Designing a minibinder against a bacterial short subunit dehydrogenase

The target is a bacterial short subunit dehydrogenase, with this sequence: MNRLNEKVALVMGAGRGIGRATAKLFASEGAKVAVLSRTQTQIDAVVSEIAAAGGTAIGIRCDISEAEQILSAVDKVVTTWGAIDILVNNALDSSVVFSTVGLLPVSMTPC

The starting minibinder is: PSLKDMILDVLYEELGIDEEDVEEPIVLKDEEVEDEYIELQIVVFFKKDGVLVVNVLIIKKPDGLEMYYNIATIEGSDNEDIKRLLLR

In silico complex, binder last:
């Protein structure tokens, strides 16, 4: 049913692609979703889609390469909903540690 | 077996996940598939409680497929722990 009911989720890179799908999925499961992306128009669209489906979301423009914007985004979510229960990091950049499964050791694919 | 089934079998073994403890996972991906690689996200809901999100990268090599993954989800206990984890 609502597998994430009343959970607060912060979804990075949620303006398009897989991140957008994750934000919508989490909201459909009852989560309160913070939609983070660099692009305000993408954020507004995702928040509207979630609201139209009866979900709960807020949008936060955030460049994840800027530490101060990340800190500000976390503070805004906590101020709005009291906590963050789940963080979803969709970044596949050189700072992400990968594990090799039955294959050669991982190197981060540049993006 | 399908590529999805193969990915899930390997992933569950790597993470020590018992299939009886989880619901059927949701696979999220861009419908566009590259000849050289596949990016997808697997969302696993535990039957009792909890969620796990795994980013998966499949790279096509001359001799087969290489699978790479990381855990996309971080469950925090308080705001300062979350900030610390995000900035590392």
């Amino acid at each position: 049913m609502n597998r994430l009911n009343e959970k607060v989720a912060l979804v990075m890179g949620a303006g398009r692609g897989i991140g957008r799908a994750t934000a919508k999925l989490f909201a459909s499961e009852g989560a309160k979703v913070a939609v983070l992306s660099r692009t305000q128009t993408q954020i507004d669209a995702v928040v509207s889609e979630i609201a139209a489906a009866g979900g709960t979301a807020i949008g936060i423009r955030c460049d994840i390469s800027e530490a101060e914007q990340i800190l500000s985004a976390v503070d805004k979510v906590v101020t709005t909903w009291g906590a963050i229960d789940i963080l979803v990091n969709n970044a596949l950049d050189s700072s992400v540690v990968f594990s090799t499964v039955g294959l050669l050791p991982v190197s981060m694919t540049p993006c | 077996p399908s590529l999805k089934d193969m990915i899930l079998d390997v992933l569950y073994e790597e993470l020590g996940i018992d299939e009886e403890d989880v619901e059927e996972p949701i696979v999220l991906k861009d419908e566009e598939v590259e000849d050289e690689y596949i990016e997808l996200q697997i969302v696993v809901f535990f039957k009792k409680d909890g969620v796990l999100v795994v980013n998966v990268l499949i790279i096509k090599k001359p001799d087969g497929l290489e699978m790479y993954y990381n855990i996309a989800t971080i469950e925090g206990s308080d705001n300062e722990d979350i900030k610390r984890l995000l900035l590392r």

Every structure and effect on binding here is a prediction model's best guess, and none has been measured.

The predicted outcome for the binder substitutions E14K/I26Y/S77F, compared with the starting sequence, is a wash. Y26 covers target L25 just as isoleucine does. F77 finds new hydrophobic contacts with target I84, I86 and L87, while K14 mostly lets go of target V101. These effects may cancel, and the start remains the parent sequence, the one on which the next variant is built.

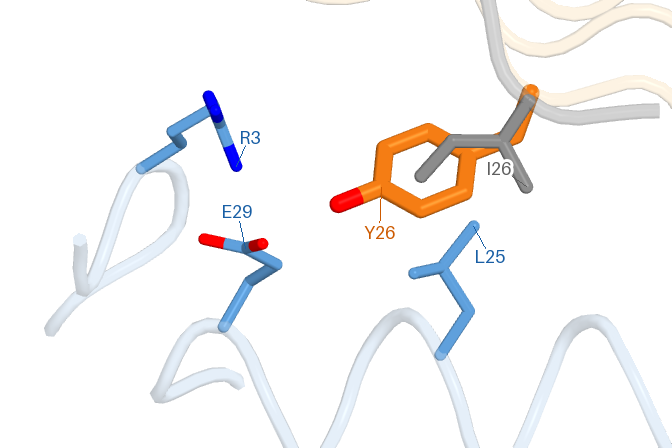
I26Y near target R3, L25 and E29, with the old side chain gray, the new one orange and the target's residues blue. Throughout, dashed lines are the polar contacts of just the one model drawn; a bond that most other predictions lack is treated as absent in the text.

The L28F/F45H/I82L form is predicted to grip the target far less tightly, and is dropped. In the parent, L28 rests on target A21 and T22, F45 on target R3, L4 and E29, and I82 on target I84. The variant cannot be placed reliably, so crowding at 28 or added polarity at 45 is only a guess at the cause.

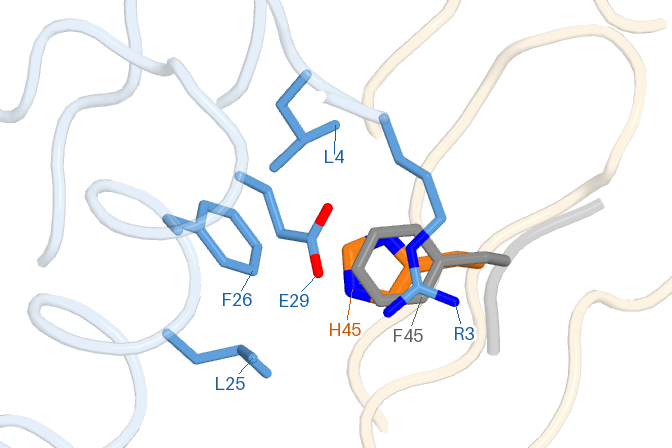
F45H, laid onto the parent's pose, with target R3, L4, L25, F26 and E29.

With I26V/A72P/L87K, modelled affinity slips and the parent stays. V26 still meets target L25, and P72 keeps the backbone hydrogen bond to target N89. K87, in the binder's second helix, gives up leucine's contacts with target A67, I70 and L71, a nonpolar patch that probably suits a charged side chain poorly.

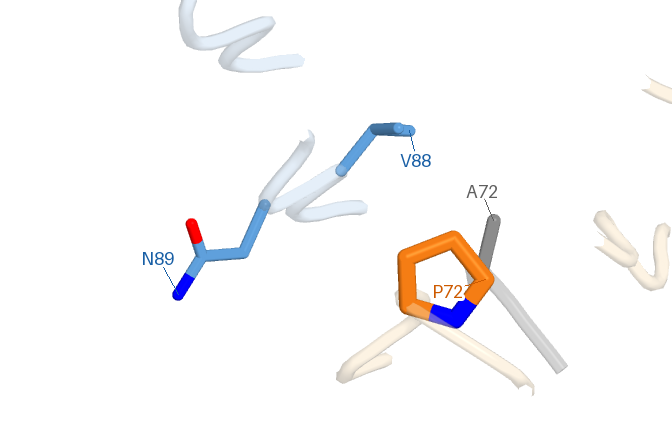
A72P beside target V88 and N89.

The F45E/E66Y/N79D variant is expected to bind far more weakly than the parent, and is set aside without a trustworthy placement. It puts acids where F45 lies against target R3, L4 and E29, and where N79 meets target V78. E66 only grazes target L103. Trading an aromatic ring for a negative charge beside the target's glutamate is one plausible cost.

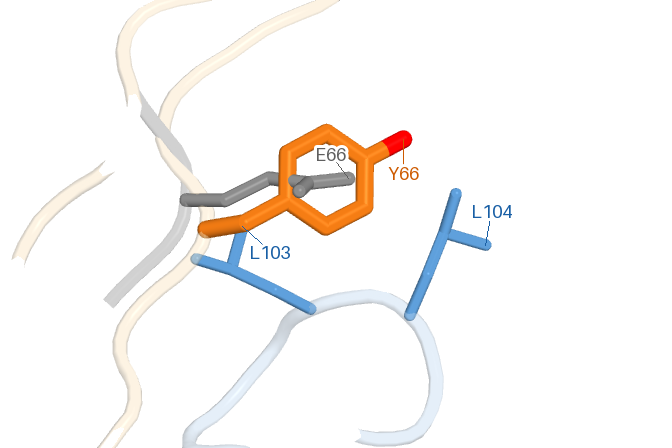
E66Y, laid onto the parent's pose, with target L103 and L104.

For K29L/Q41N/I74F, the affinity prediction is an improvement, and this becomes the parent sequence. The shorter amide of N41 keeps the contact with target I18 and the hydrogen bonds to target T22 and N90. F74 preserves the backbone pairing with target L87, and position 29 stays marginal. Elsewhere, binder V51 gains target F26 and binder L86 gains target M12, which may reflect better seating, though no single substitution can take the credit.

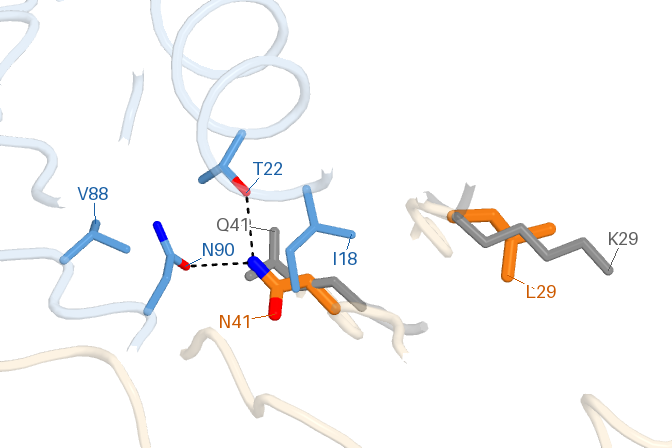
Q41N and K29L with target I18, T22, V88 and N90.

Relative to this new parent, L40K/F45L/K83E makes the predicted interaction weaker and is not kept. K40 reaches target L92 as the binder shifts, but L45 loses the ring's hold on target R3, L4 and E29. E83 still touches target L71 and V74, yet an acid cannot reproduce lysine's salt bridge to target D75.

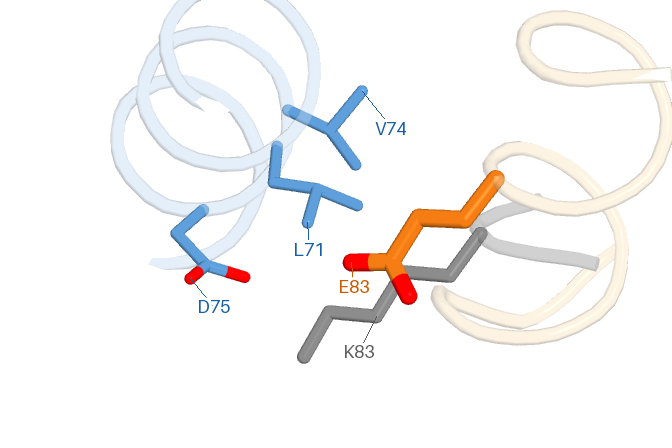
K83E with target L71, V74 and D75, the parent laid onto the new pose.

The computed outcome for N41V/M67E is a large loss, so the parent stands. Valine cannot make N41's side-chain hydrogen bonds to target T22 and N90, and E67 adds charge where the binder's backbone pairs with target G102. With no dependable model of the complex, the cause stays open.

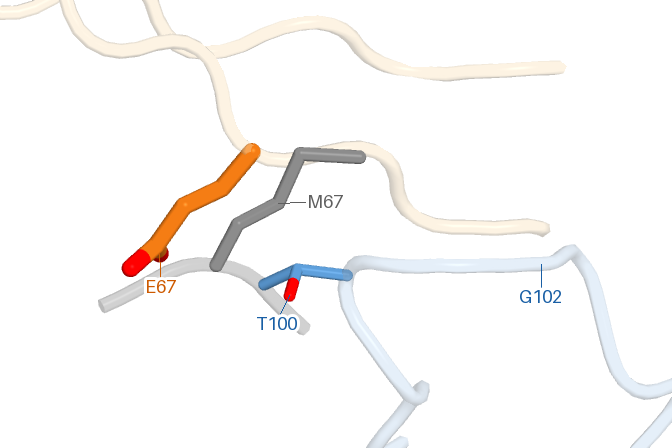
M67E near target T100 and G102.

The N41F/V51T/L85D binder is predicted to hold on far less tightly, and is discarded. F41 loses the hydrogen bonds to target T22 and N90, T51 largely withdraws from target L4, F26 and I86, and D85 leaves target L87. The whole binder moves, perhaps because polar groups now stand in for hydrophobic ones.

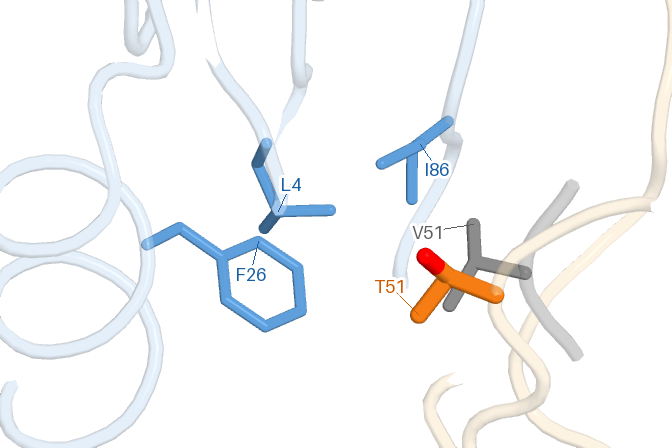
V51T with target L4, F26 and I86.

Where D30A/A72L/L86G is made, expected affinity falls and the parent is retained. A30 loses a salt bridge to target R16, while L72 keeps its backbone bond to target N89 and adds contact with target N90. G86 has no side chain to offer target M12, I70 and L87. Glycine may also loosen the helix, since binder N79, K83 and L87 all shed contacts.

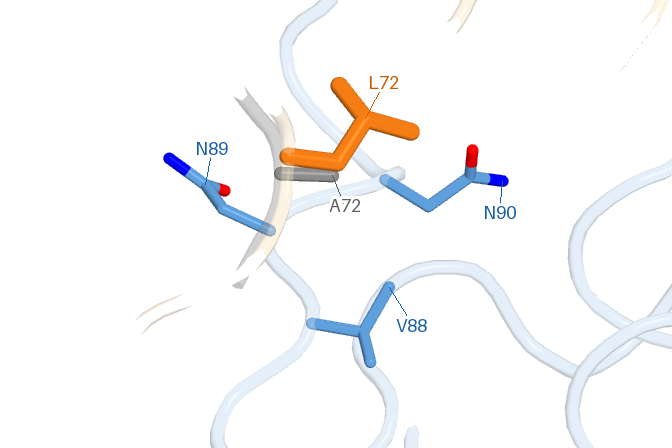
A72L beside target V88, N89 and N90.

The prediction for L29K/F74I/S77A is improved affinity, making it the parent sequence. Two substitutions are reversions, so only Q41N and S77A now separate it from the start. I74 pairs with target L87 as before, and K29 and A77 merely brush target I18 and I84, respectively. Binder E23 settles against target R3 and binder E75 against target I86, but the substituted residues' own contacts do not explain the gain.

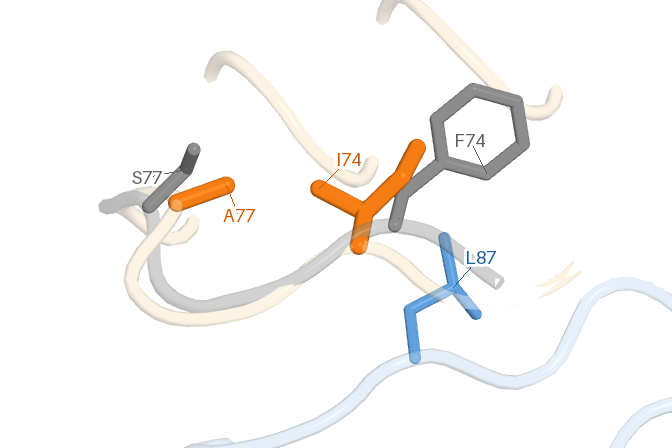
F74I and S77A with target L87.

Compared with that parent, D30L/E39S strengthens the modelled interaction and is carried forward. Neither new residue contacts the target steadily. D30's salt bridge to target R16 disappears, as do N41's hydrogen bonds. In exchange, binder L28 and K29 close onto target I18, and binder A72 onto target N90. Removing two acids near the target's hydrophobic I18 may let this edge of the sheet sit more snugly.

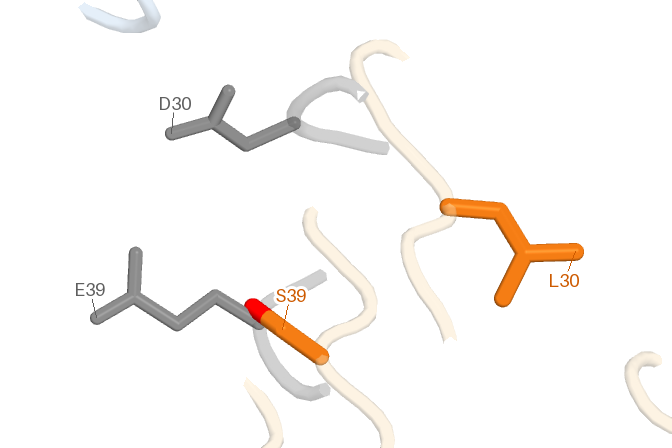
D30L and E39S, the parent laid onto the new pose, with no target residue close enough to draw.

The predicted result of E75P/R88M is a large loss, leaving the parent in place. E75 lies against target I86, whereas P75 only skims target D85 in a shifted complex. Proline probably distorts this strand, where binder I74 and G76 both bond to the target's backbone. Position 88 has no lasting contact in either form.

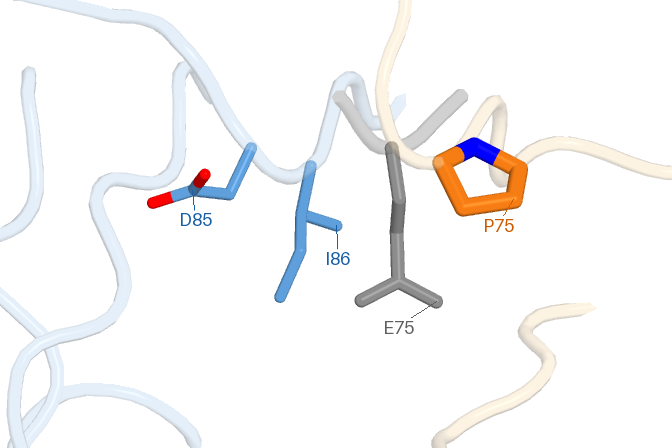
E75P beside target D85 and I86.

The A72P/T73E/L86R form is computed to grip far less tightly, and is rejected with its placement uncertain. P72 constrains the backbone that pairs with target N89. E73 brings charge near target F26 and V88, and R86 does so where leucine meets target M12, I70 and L87. Burying either charge could be costly.

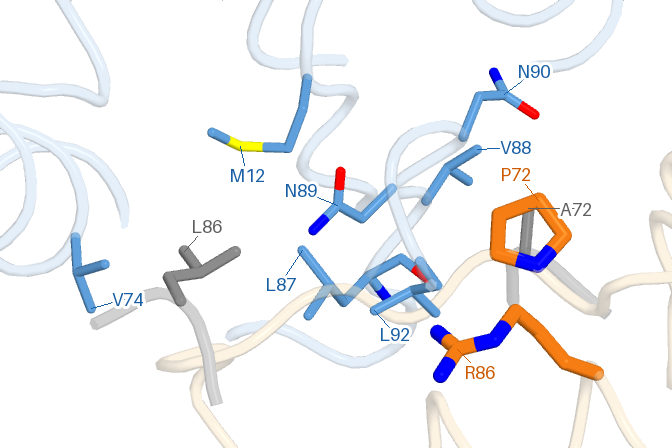
A72P and L86R, laid onto the parent's pose, with target M12, V74, L87, V88, N89, N90 and L92.

With Y69F/A72Q/L87R, predicted affinity drops steeply and the parent is unchanged. Position 69 stays peripheral, and Q72 retains the backbone bond to target N89. R87, like lysine earlier, abandons target A67, I70 and L71, and the binder shifts. This again suggests that the patch prefers a nonpolar partner.

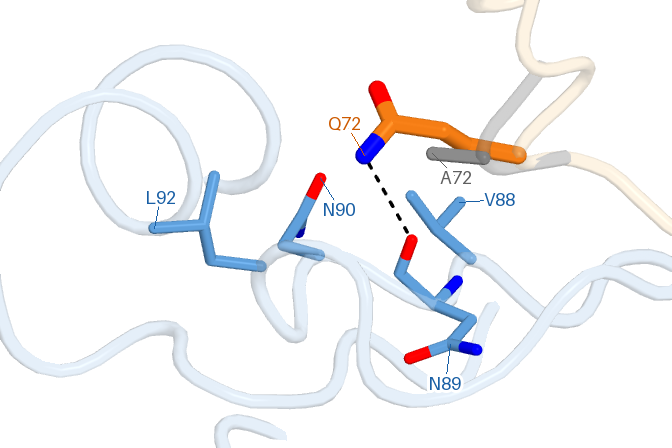
A72Q with target V88, N89, N90 and L92.

The I82L/R88N variant is expected to bind much more weakly than the parent, and is not adopted. L82 keeps target I84 and even adds target L87, while position 88 remains out of steady contact. The contacts do not explain the loss. Both I82L and a replacement of R88 appear in earlier large losses, so neither can be singled out.

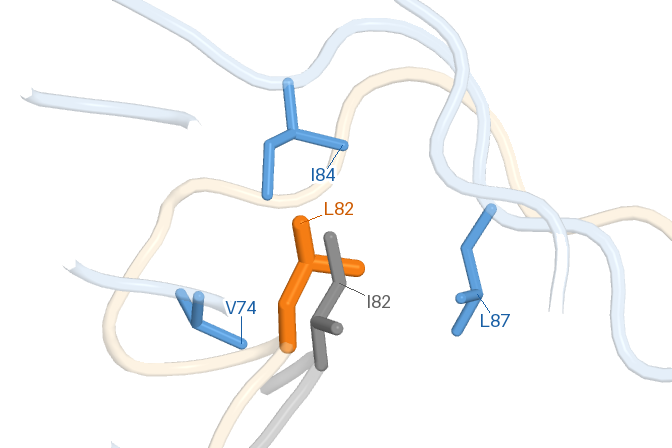
I82L with target V74, I84 and L87.

For I26K/N41F/L65D, the affinity prediction is a sharp decline, so the parent stays. K26 still touches target L25 but brings a positive charge close to target R3. F41 loses target I18, and D65 drifts from the fringe of target G102 and L103 toward M108. As the binder moves, its L28 also leaves target I18 and T22. Charge repulsion and bulk at 41 may both contribute.

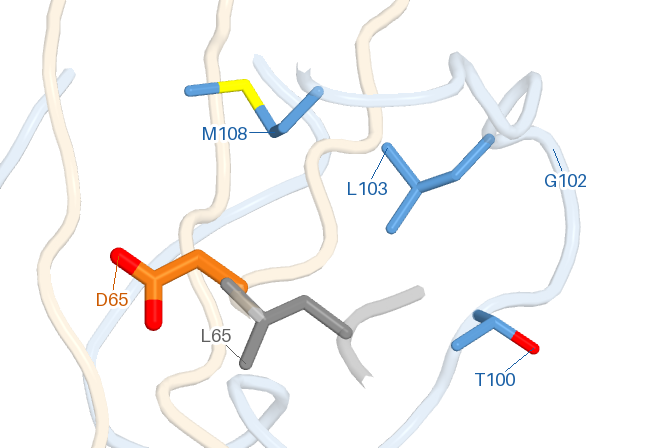
L65D with target T100, G102, L103 and M108.

Relative to the parent, F45Y/D63S/I74F makes the computed interaction far weaker and is dropped. Y45 and F74 keep their predecessors' partners, and S63 just grazes target L103 and S107. Yet the binder shifts, pulling its L28 and K29 off target I18. The local contacts offer no clear cause, and I74F is also part of an earlier gain.

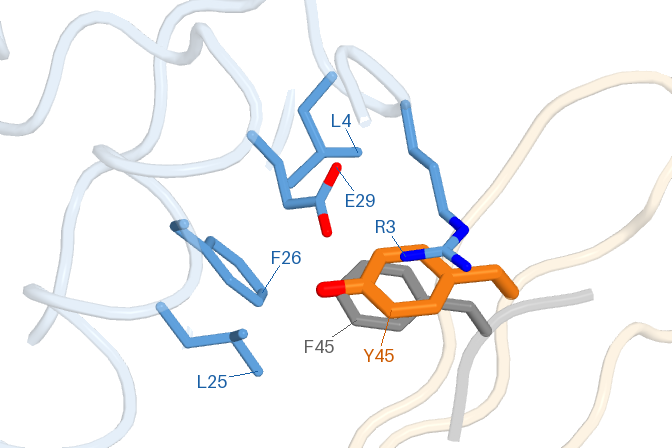
F45Y with target R3, L4, L25, F26 and E29.

The modelled outcome for E66R/G76S/L87Y is a large loss, and the variant is set aside. R66 loses a faint contact with target T100, while S76 keeps the backbone bond to target D85. Y87 holds target L71 but loses A67 and I70, suggesting that its ring fits the patch less well than leucine. Replacing a flexible loop glycine may also contribute to the binder's shift.

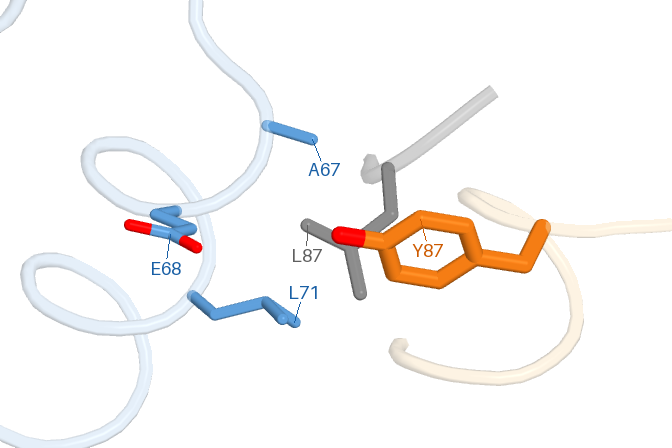
L87Y with target A67, E68 and L71, the parent laid onto the new pose.

The L28Q/K29M/V43T binder is predicted to hold the target far less tightly, and is not kept. L28 nestles among target I18, A21 and T22, whereas Q28 scarcely reaches A21. M29 loses target I18 too, although T43 still meets target L25. The likely cost is lost hydrophobic cover over this target helix.

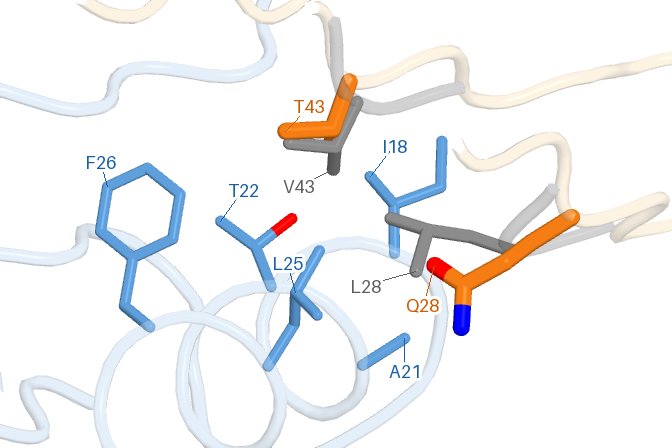
L28Q and V43T with target I18, A21, T22, L25 and F26.

The best design overall carries D30L/E39S/Q41N/S77A and is predicted to bind far better than the start, with a confidently modelled interface. Its sequence is: PSLKDMILDVLYEELGIDEEDVEEPIVLKLEEVEDEYISLNIVVFFKKDGVLVVNVLIIKKPDGLEMYYNIATIEGADNEDIKRLLLR

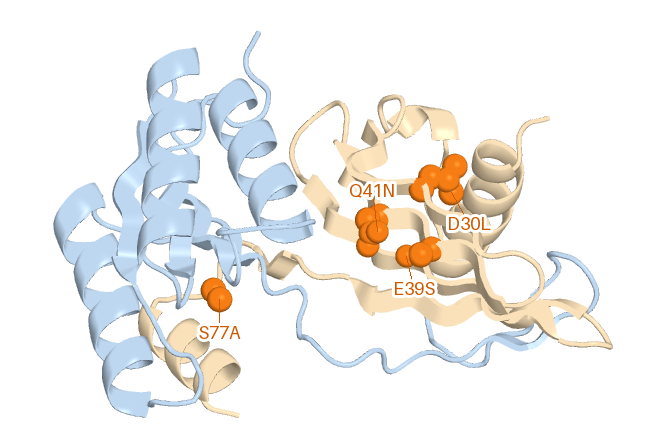
The final complex, with the target pale blue, the binder pale orange and side chains that differ from the start shown as orange spheres.

The predictions favor a binder that pairs with the target's strand and covers the hydrophobic surfaces around it. Binder A72, I74 and G76 supply backbone hydrogen bonds to target N89, L87 and D85. On the binder's sheet, leucine at 28 suits target I18, A21 and T22, aliphatic residues at 26 and 43 cover target L25, valines at 51 and 53 meet target F26, and phenylalanine at 45 spans target R3, L4 and E29. The binder's second helix needs aliphatic side chains too: I82 against target I84, and L86 and L87 around target I70. Binder E23, D49 and K83 add salt bridges to target R3, K7 and D75.

Near target I18, the predictions favor uncharged binder residues at 30 and 39 and a small amide at 41, even at the price of a salt bridge. They disfavor charge or an aromatic ring at binder position 87, glycine or arginine at 86, proline at 75, valine or phenylalanine at 41, and the replacements tried for L28, F45 and I82. Each of these preferences is inferred from variants with several substitutions, so those that recur deserve the most weight.